Changes to a minibinder against a P-II family nitrogen regulator

The target was a P-II family nitrogen regulator, one of the small signalling proteins that coordinate nitrogen metabolism.

Target sequence: MTTQKIEAIIRVSALELVEEALKNAGVSGLTISRVRGYGAYRNYFRDDWTHRYARLEIFTSRAREIADLIVDSAHTGQAGDGIVAIEPVDEVIRIKTRDGFQSGED

The starting minibinder, 86 residues long: DELDKYDVMFFIDEETGRRELIVYEKNVPVNKGIIEVKLIEENKKLSYVPPEDKEEELKRLGLSESVFEELIEKAVAEVQKDLFDQ

The two are predicted to dock like this:
């Protein structure tokens, strides 16, 4: 198994559902930050305000499974749903133990 | 056309106020990666910092440098207008 990074940007309105799905799938280590933004198509913003989004970062050996779960949980079919990316990482080191991920840690 | 396969999102981190552009491939369920481009401001004029691993990131997305630069230049101009020229 290879540990990869998932980066997801989803609507804040989808955040609760996505968090619940990740919890039920056994994902316990994720980083969430709040961002404001918009895509290239300005006509998708309402009330001249940017949409509020959450940025999720997850390191996991189950990257495809978890990425698909995020997509399925956040999908509305309308513009502005967000993005999910799976990216390679050279190495993930836990600061407490100074080693990489152990088998079965996700 | 290559230009039509990609898009750019603009974000401001709510905690730090950092401004970034994210270049990604449209119409795929999961991206093979994204390119994060940091924006800097001087006297209400935006510019961007080139990604350190630009060549590798472009290759991962299958994106040419010329199209990347066109996407970024257009996005910076749009954000400049949205934030300062209004």
């Amino acid at each position: 198994m290879t540990t990869q990074k998932i980066e997801a940007i989803i609507r804040v309105s989808a955040l609760e559902l996505v968090e619940e799905a990740l919890k039920n799938a056994g994902v316990s280590g994720l980083t969430i930050s709040r961002v404001r933004g918009y895509g290239a198509y300005r006509n998708y913003f309402r009330d001249d305000w940017t949409h509020r989004y959450a940025r999720l970062e997850i390191f996991t050996s189950r990257a495809r499974e978890i990425a698909d779960l995020i997509v399925d949980s956040a999908h509305t079919g309308q513009a502005g749903d967000g993005i999910v990316a799976i990216e390679p990482v050279d190495e993930v080191i836990r600061i407490k133990t100074r080693d990489g991920f152990q088998s079965g840690e996700d | 056309d290559e230009l039509d396969k990609y898009d750019v999102m603009f974000f401001i981190d709510e905690e730090t106020g950092r401004r970034e552009l994210i270049v990604y491939e449209k119409n795929v369920p999961v991206n093979k990666g994204i390119i994060e481009v940091k924006l800097i401001e001087e006297n209400k004029k935006l510019s961007y910092v080139p990604p350190e691993d630009k060549e590798e990131e472009l290759k991962r997305l299958g994106l040419s440098e010329s199209v990347f630069e066109e996407l970024i230049e257009k996005a910076v101009a749009e954000v400049q207008k949205d934030l300062f020229d209004q």

The site spanned the target's sheet, from the R34 to Y38 strand and its adjoining loop across to the I83 to E87 strand and a nearby helix. Between those strands lay the target's hydrophobic I9 and charged E7 and R55. The binder's first strand paired with the backbone of target R36, Y38 and A40, while a binder loop paired with target V84 and I86.

All structures and binding outcomes here were predicted by computation, and none was measured. Each design was made from the baseline, the best design up to that point, and every change was to a binder residue.

1. P29->K/N31->S/E78->Q. In the binder's loop, P29 had grazed target V71 and V84, and N31 had hydrogen-bonded through its backbone to target V84 and I86. Helical E78 had no lasting contact. The design was a better predicted binder and became the baseline. K29 formed salt bridges with target D68 and D72, S31 kept the backbone bonds, and Q78 met target Y44. Placing a positive charge beside the acidic helix probably helped, although no change was isolated.

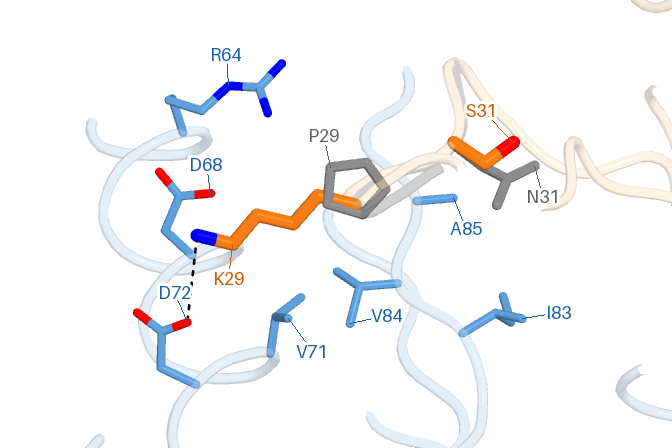
N31->S and P29->K are shown with old side chains in gray, new ones in orange, and target residues including D68, D72 and V84 in blue. Dashes in these pictures mark polar contacts in a single prediction; the text follows the consensus of the predictions, so the two can differ.

2. I34->Y/K74->W/A75->Y. Loop residue I34 had rested on target E7 and made a backbone hydrogen bond to target E87, while K74 and A75 in the second helix had no regular partners. This was a far poorer predicted binder. It could not be placed reliably on the target, so no contacts explain the result, though the added aromatic bulk may have been hard to accommodate.

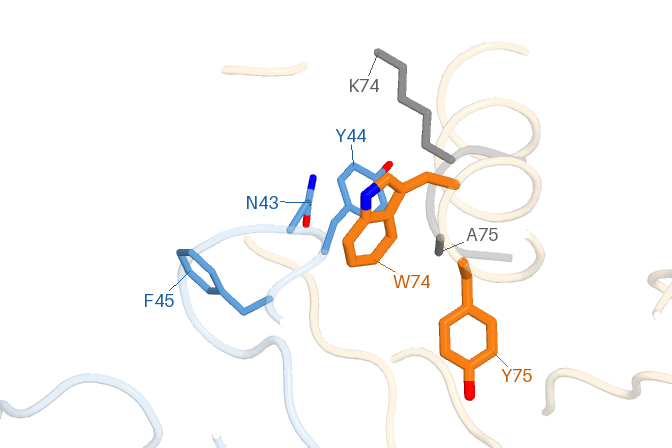
K74->W and A75->Y are overlaid on the baseline's pose near target N43, Y44 and F45.

3. M9->L/I12->Y/E36->Y/K74->I. On the binder's strands, M9 had lain against target Y38 and G39, I12 had paired with target R36, and E36 had formed a salt bridge with target R55. K74 had been free. A far poorer predicted binder resulted. L9 only brushed the target, Y36 hydrogen-bonded to target E7, and binder E14 lost its packing against target R34 and V35. Looser packing along the paired strands may have been responsible.

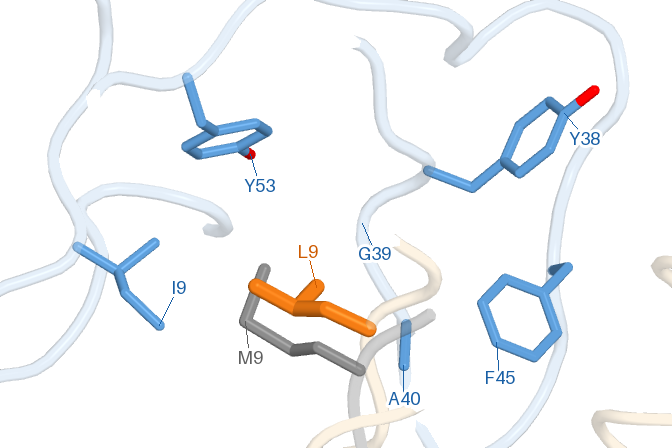
M9->L is shown with target I9, Y38 and G39.

4. M9->Q/D13->E/I34->Q. M9 had contacted target Y38 and G39, strand residue D13 had skimmed target R34 and V35, and I34 had leaned on target E7. The design was a much poorer predicted binder. Q9 retained only target G39, E13 met target V35, and Q34 hydrogen-bonded to target E7 and E87. The new polar contacts perhaps could not repay the loss of two hydrophobic side chains.

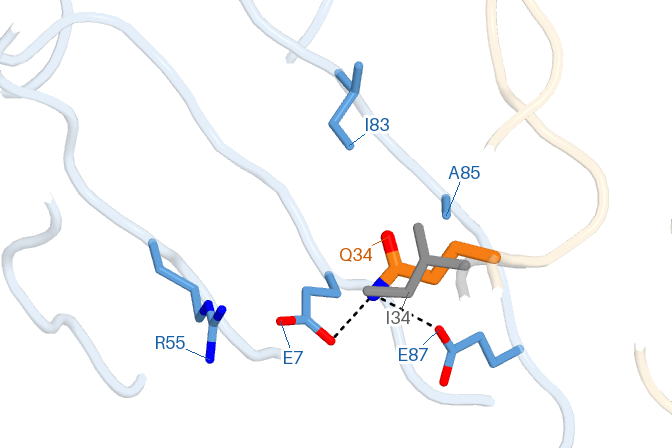
I34->Q is shown with target E7, A85 and E87.

5. F11->I/I12->E. In the first strand, F11 had covered target I9, V35, G37 and Y53, and I12 had paired with the backbone of target R36. This gave a better predicted binder, and both changes were carried forward. I11 touched target I9 and V35, E12 kept the pairing, and binder M9 reached target I9. Isoleucine's preference for strands may have helped, as may an acid near target R36.

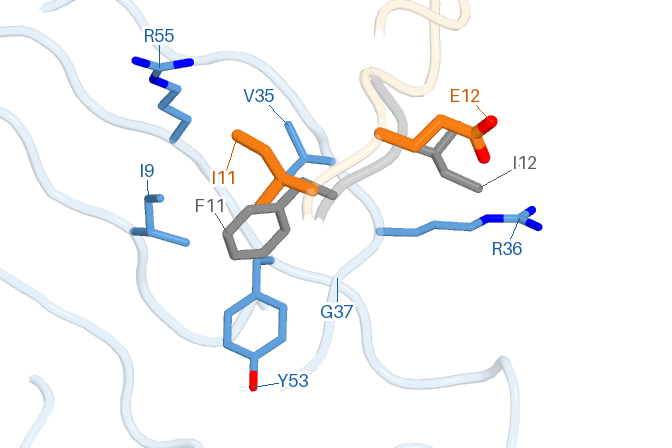
F11->I and I12->E are shown with target I9, V35 and R36.

6. D1->W/D4->W/D7->Q/K32->I. Near the binder's N terminus, D1 had grazed target R42, D4 had formed a salt bridge with it, and D7 had hydrogen-bonded to target N43. Loop residue K32 had brushed target I86. The result was a far poorer predicted binder. Neither tryptophan found a stable partner, and binder D82 lost its hold on target Y44. Trading polar contacts for unused hydrophobic surface was a plausible cause.

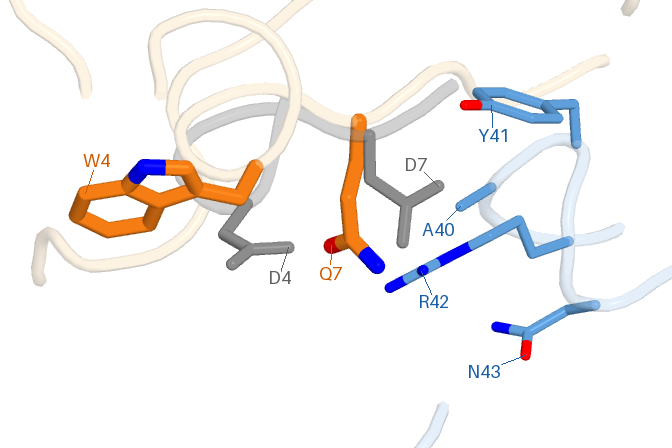
D7->Q and D4->W are shown with target A40, R42 and N43.

7. D1->Q/D7->T/E36->G/A75->F. D1 had skimmed target R42, D7 had bonded to target N43, and A75 had touched target A40. E36 had bridged to target R55 while sitting near the like-charged target E7. As a predicted binder the design was about equal to the baseline, which was retained. Those contacts disappeared, suggesting that they were dispensable. Removing E36 may have relieved a repulsion while sacrificing an attraction.

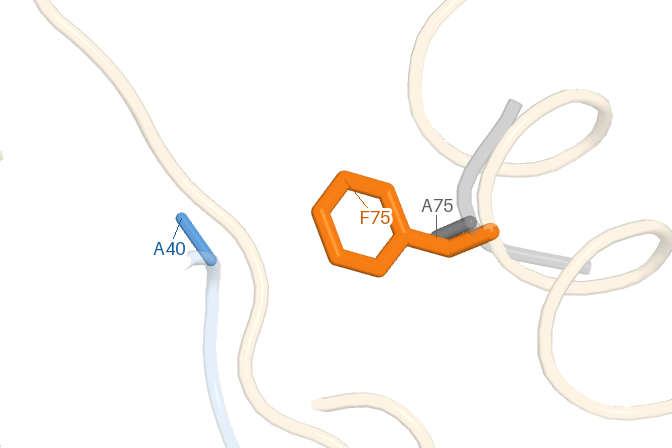
A75->F is shown with target A40.

8. M9->F/V28->A. M9 had sat against target I9 and Y53, and loop residue V28 had no steady partner. The design was a comparable predicted binder and was not adopted. F9 added contacts with target Y38 and G39, but binder D7 and D82 lost hydrogen bonds to the target's loop. The gains and losses may have cancelled.

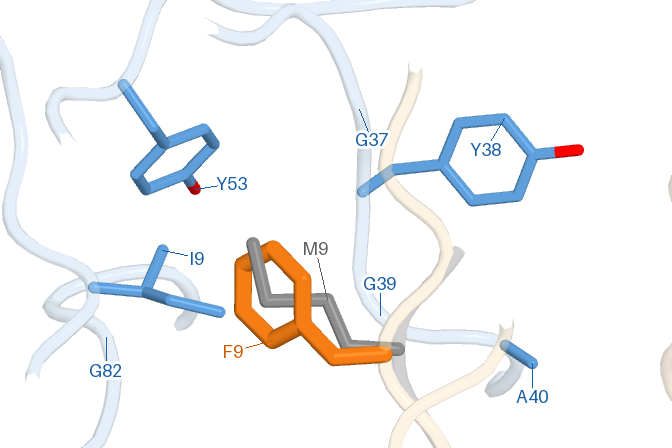
M9->F is shown with target I9, Y38, G39 and Y53.

9. K29->I/E36->F. K29 had formed salt bridges with target D68 and D72, and E36 with target R55. This was a poorer predicted binder. I29 kept only a contact with target V71, while F36 lay against target E7 and R55. Since losing E36 was tolerated in design 7, the missing lysine charge or the added bulk at position 36 seemed the likelier cause.

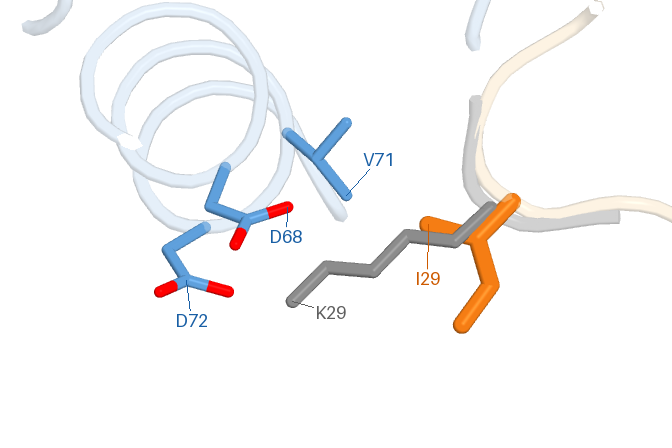
K29->I is shown with target D68, V71 and D72.

10. E14->K/I22->W/K74->M. Loop residue E14 had bridged to target R36 and R52, I22 in the second strand had grazed target I9 and I83, and K74 had touched target Y41. The changes made a far poorer predicted binder. K14 put a positive charge beside target R52, W22 spread over target E7, I9, R55 and I83, and M74 stayed on target Y41. Charge reversal probably hurt, though crowding by tryptophan could have contributed.

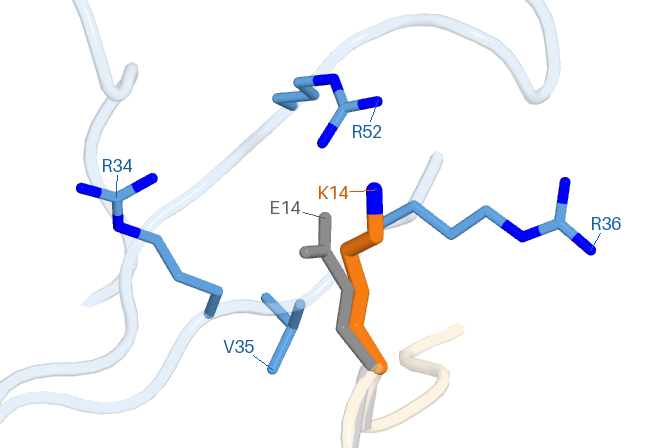
E14->K is shown with target R34, R36 and R52.

11. I11->H/L71->F. I11 had nestled against target I9 and V35, and L71 in the second helix against target Y41. The design proved a much poorer predicted binder. Both replacements kept those partners, so their contacts explain little. Polar histidine may have suited the hydrophobic patch badly, and binder M9 also lost target Y53.

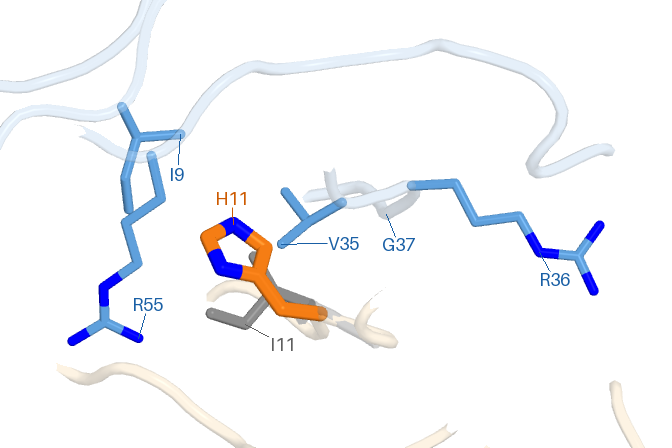
I11->H is shown with target I9, V35 and R55.

12. G33->Y/A75->Y. Loop residue G33 had lightly touched target A85, I86 and E87, and A75 had met target A40. Neither a clearly better nor a clearly poorer predicted binder emerged, and the baseline stood. Y33 lay on target E87 and P88, and Y75 stayed on target A40. Contacts lost with target Y41, R42 and N43 may have offset any gain.

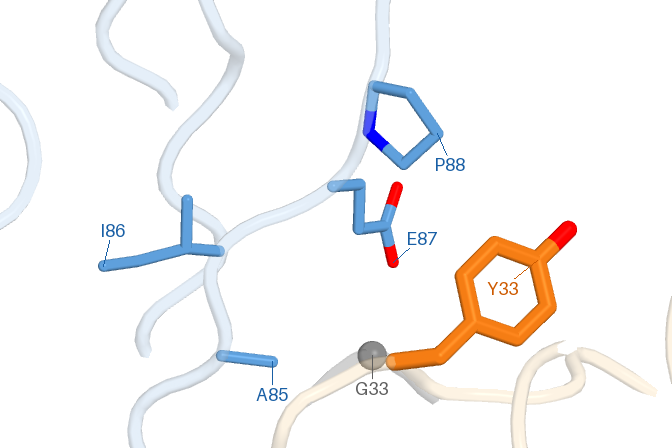
G33->Y is shown with target E87 and P88.

13. M9->F/E57->K/A75->K/Q86->N. M9 had contacted target I9 and Y53, and A75 target A40. The binder's E57, in its first helix, and terminal Q86 had no lasting partners. This was a better predicted binder and became the baseline. F9 added target Y38 and G39, K57 formed a salt bridge with target E87, and K75 lay on target Y38 while bonding to the backbone of target G39. Binder D82 gained target R42 and W49. Because F9 had brought no net gain in design 8, the lysines probably contributed, alone or together with it.

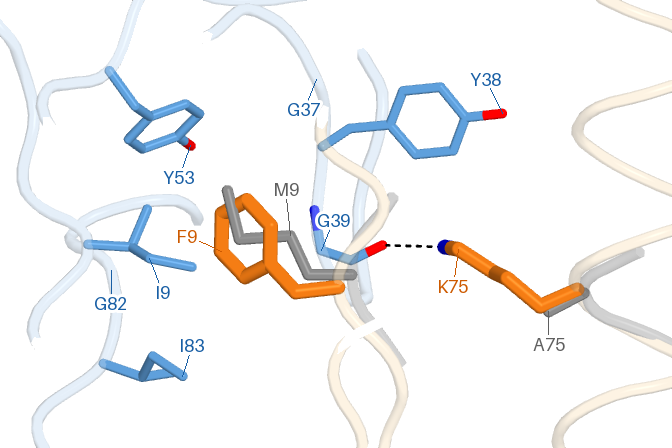
M9->F and A75->K are shown with target I9, Y38, G39 and Y53.

14. E14->Y/V30->M/S31->M/L83->V. E14 had bridged to target R52, and V30 had sat among target R64, A67, V84, A85 and I86. S31 had paired with target V84 and I86, while helical L83 had been free. The outcome was a far poorer predicted binder. Y14 lacked the salt bridge, M30 lost target V84 and A85, and M31 lost its bond to target V84. Binder K29 also lost contacts, suggesting that the longer side chains had unseated the loop.

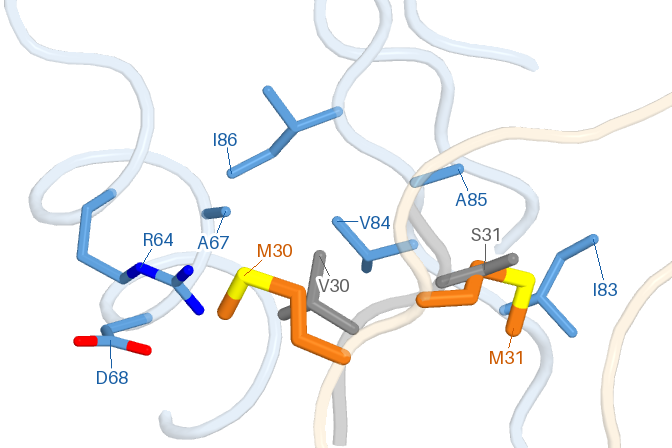
V30->M and S31->M are shown with target R64, A67, V84 and I86.

15. V8->I/F9->D/S31->N. Strand residue V8 had skimmed target Y38 and G39, F9 had covered those plus target I9 and Y53, and S31 had paired with target V84 and I86. The design was a poorer predicted binder. I8 had no stable contact, D9 kept only target Y38, and N31 preserved the pairing. Replacing a well-packed ring with a charge was the likeliest cost.

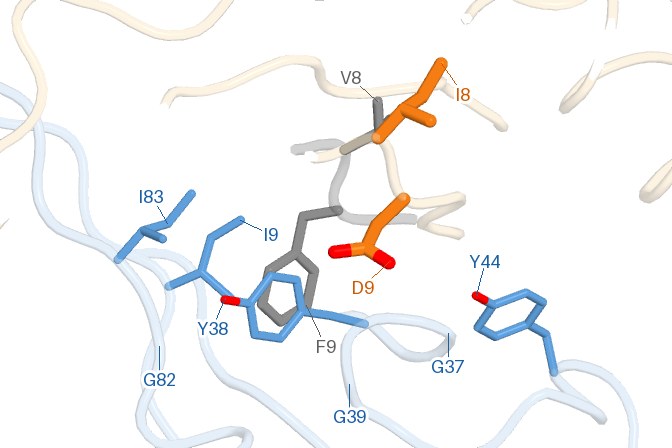
F9->D and V8->I are shown with target I9, Y38 and G39.

16. E12->N/D82->F. E12 had paired with the backbone of target R36. In the second helix, D82 had hydrogen-bonded to target Y38, bridged to target R42 and touched target W49. A much poorer predicted binder followed. N12 kept the pairing, but F82 exchanged the aspartate's partners for target F45. Losing that polar network, or negative charge near the target's arginines generally, may explain the result.

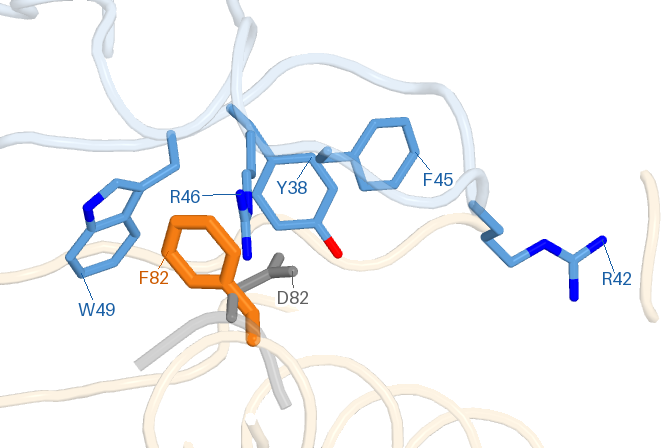
D82->F is shown with target Y38, R42, F45 and W49.

17. F10->L/K57->T. Strand residue F10 had lain over target G37 and Y38, and K57 had bridged to target E87. This design was a far poorer predicted binder. L10 held target Y38 and reached target Y44, T57 had no steady partner, and binder K75 and D82 lost contacts with target Y38. The ring may have organized that region, although the lost salt bridge could also account for the decline.

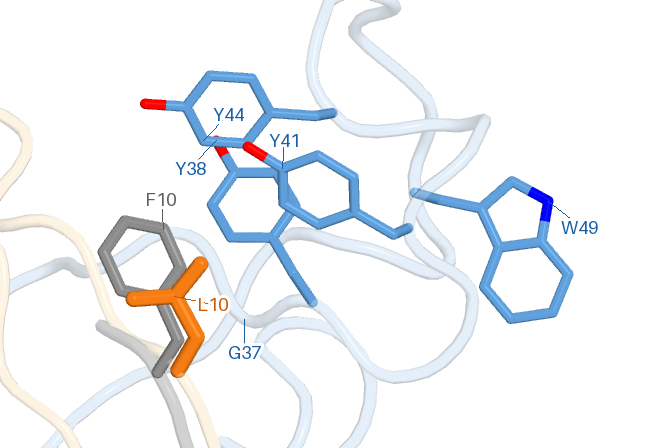
F10->L is shown with target G37, Y38 and Y44.

18. F9->L/G33->H/V79->I. F9 had covered target I9, Y38, G39 and Y53, G33 had made a backbone bond to target I86, and helical V79 had grazed target Y38. The combination was a far poorer predicted binder. L9 retained only target I9, H33 touched target P88 but lacked the backbone bond, and I79 made no lasting contact. As in design 3, leucine appeared to fill position 9 inadequately.

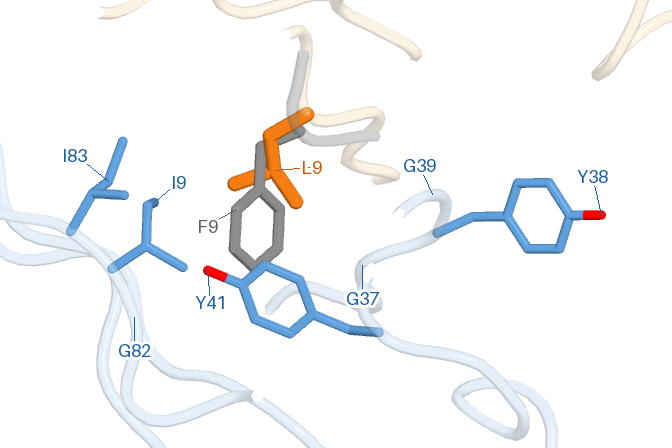
F9->L is shown with target I9, Y38 and G39.

19. F9->N/R60->K/Q78->E. F9 had occupied the same patch, while helical R60 and Q78 had rested on target P88 and Y38, respectively. The design was a much poorer predicted binder. K60 and E78 kept those partners, and E78 added a salt bridge to target R42, but N9 touched only target G39. The lost aromatic packing probably outweighed the new charge pair.

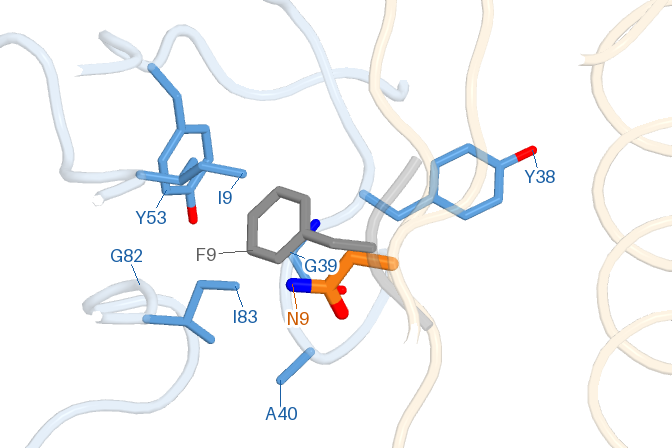
F9->N is shown with target I9, Y38, G39 and Y53.

Design 13 was the best overall and a far better predicted binder than the start, with a confidently modelled interface. It combined the changes from designs 1, 5 and 13: M9->F/F11->I/I12->E/P29->K/N31->S/E57->K/A75->K/E78->Q/Q86->N.

Its sequence: DELDKYDVFFIEDEETGRRELIVYEKNVKVSKGIIEVKLIEENKKLSYVPPEDKEEKLKRLGLSESVFEELIEKKVAQVQKDLFDN

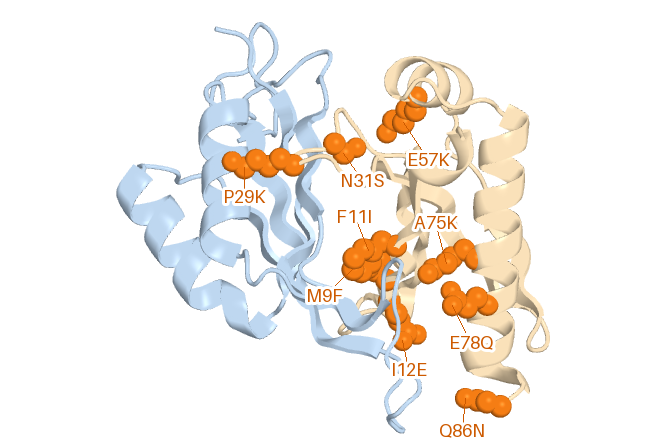
The whole final complex is shown with the target in pale blue, the binder in pale orange, and side chains that differ from the start as orange spheres.

The predictions favored a binder that paired with two target strands, using binder positions 10, 12 and 14 along target R34 to Y38, and positions 31 and 33 along target V84 to I86. Side-chain preferences were inferred from grouped changes. For packing, the predictions favored phenylalanine or methionine at binder position 9, phenylalanine at 10, isoleucine at 11 and 34, and compact residues at 30 and 31. Around these they favored complementary charges, with binder E14 facing target R52, binder D82 facing target R42, binder K29 facing target D68 and D72, and binder K57 facing target E87. Lysine at binder position 75 appeared to suit target Y38 and G39.

The predictions argued against leucine or polar residues at binder position 9, histidine at 11, long side chains at 30 and 31, and removal of those charge pairs, although the salt bridge from binder E36 seemed dispensable. No design that added large aromatic residues around the edge of the interface was a better predicted binder.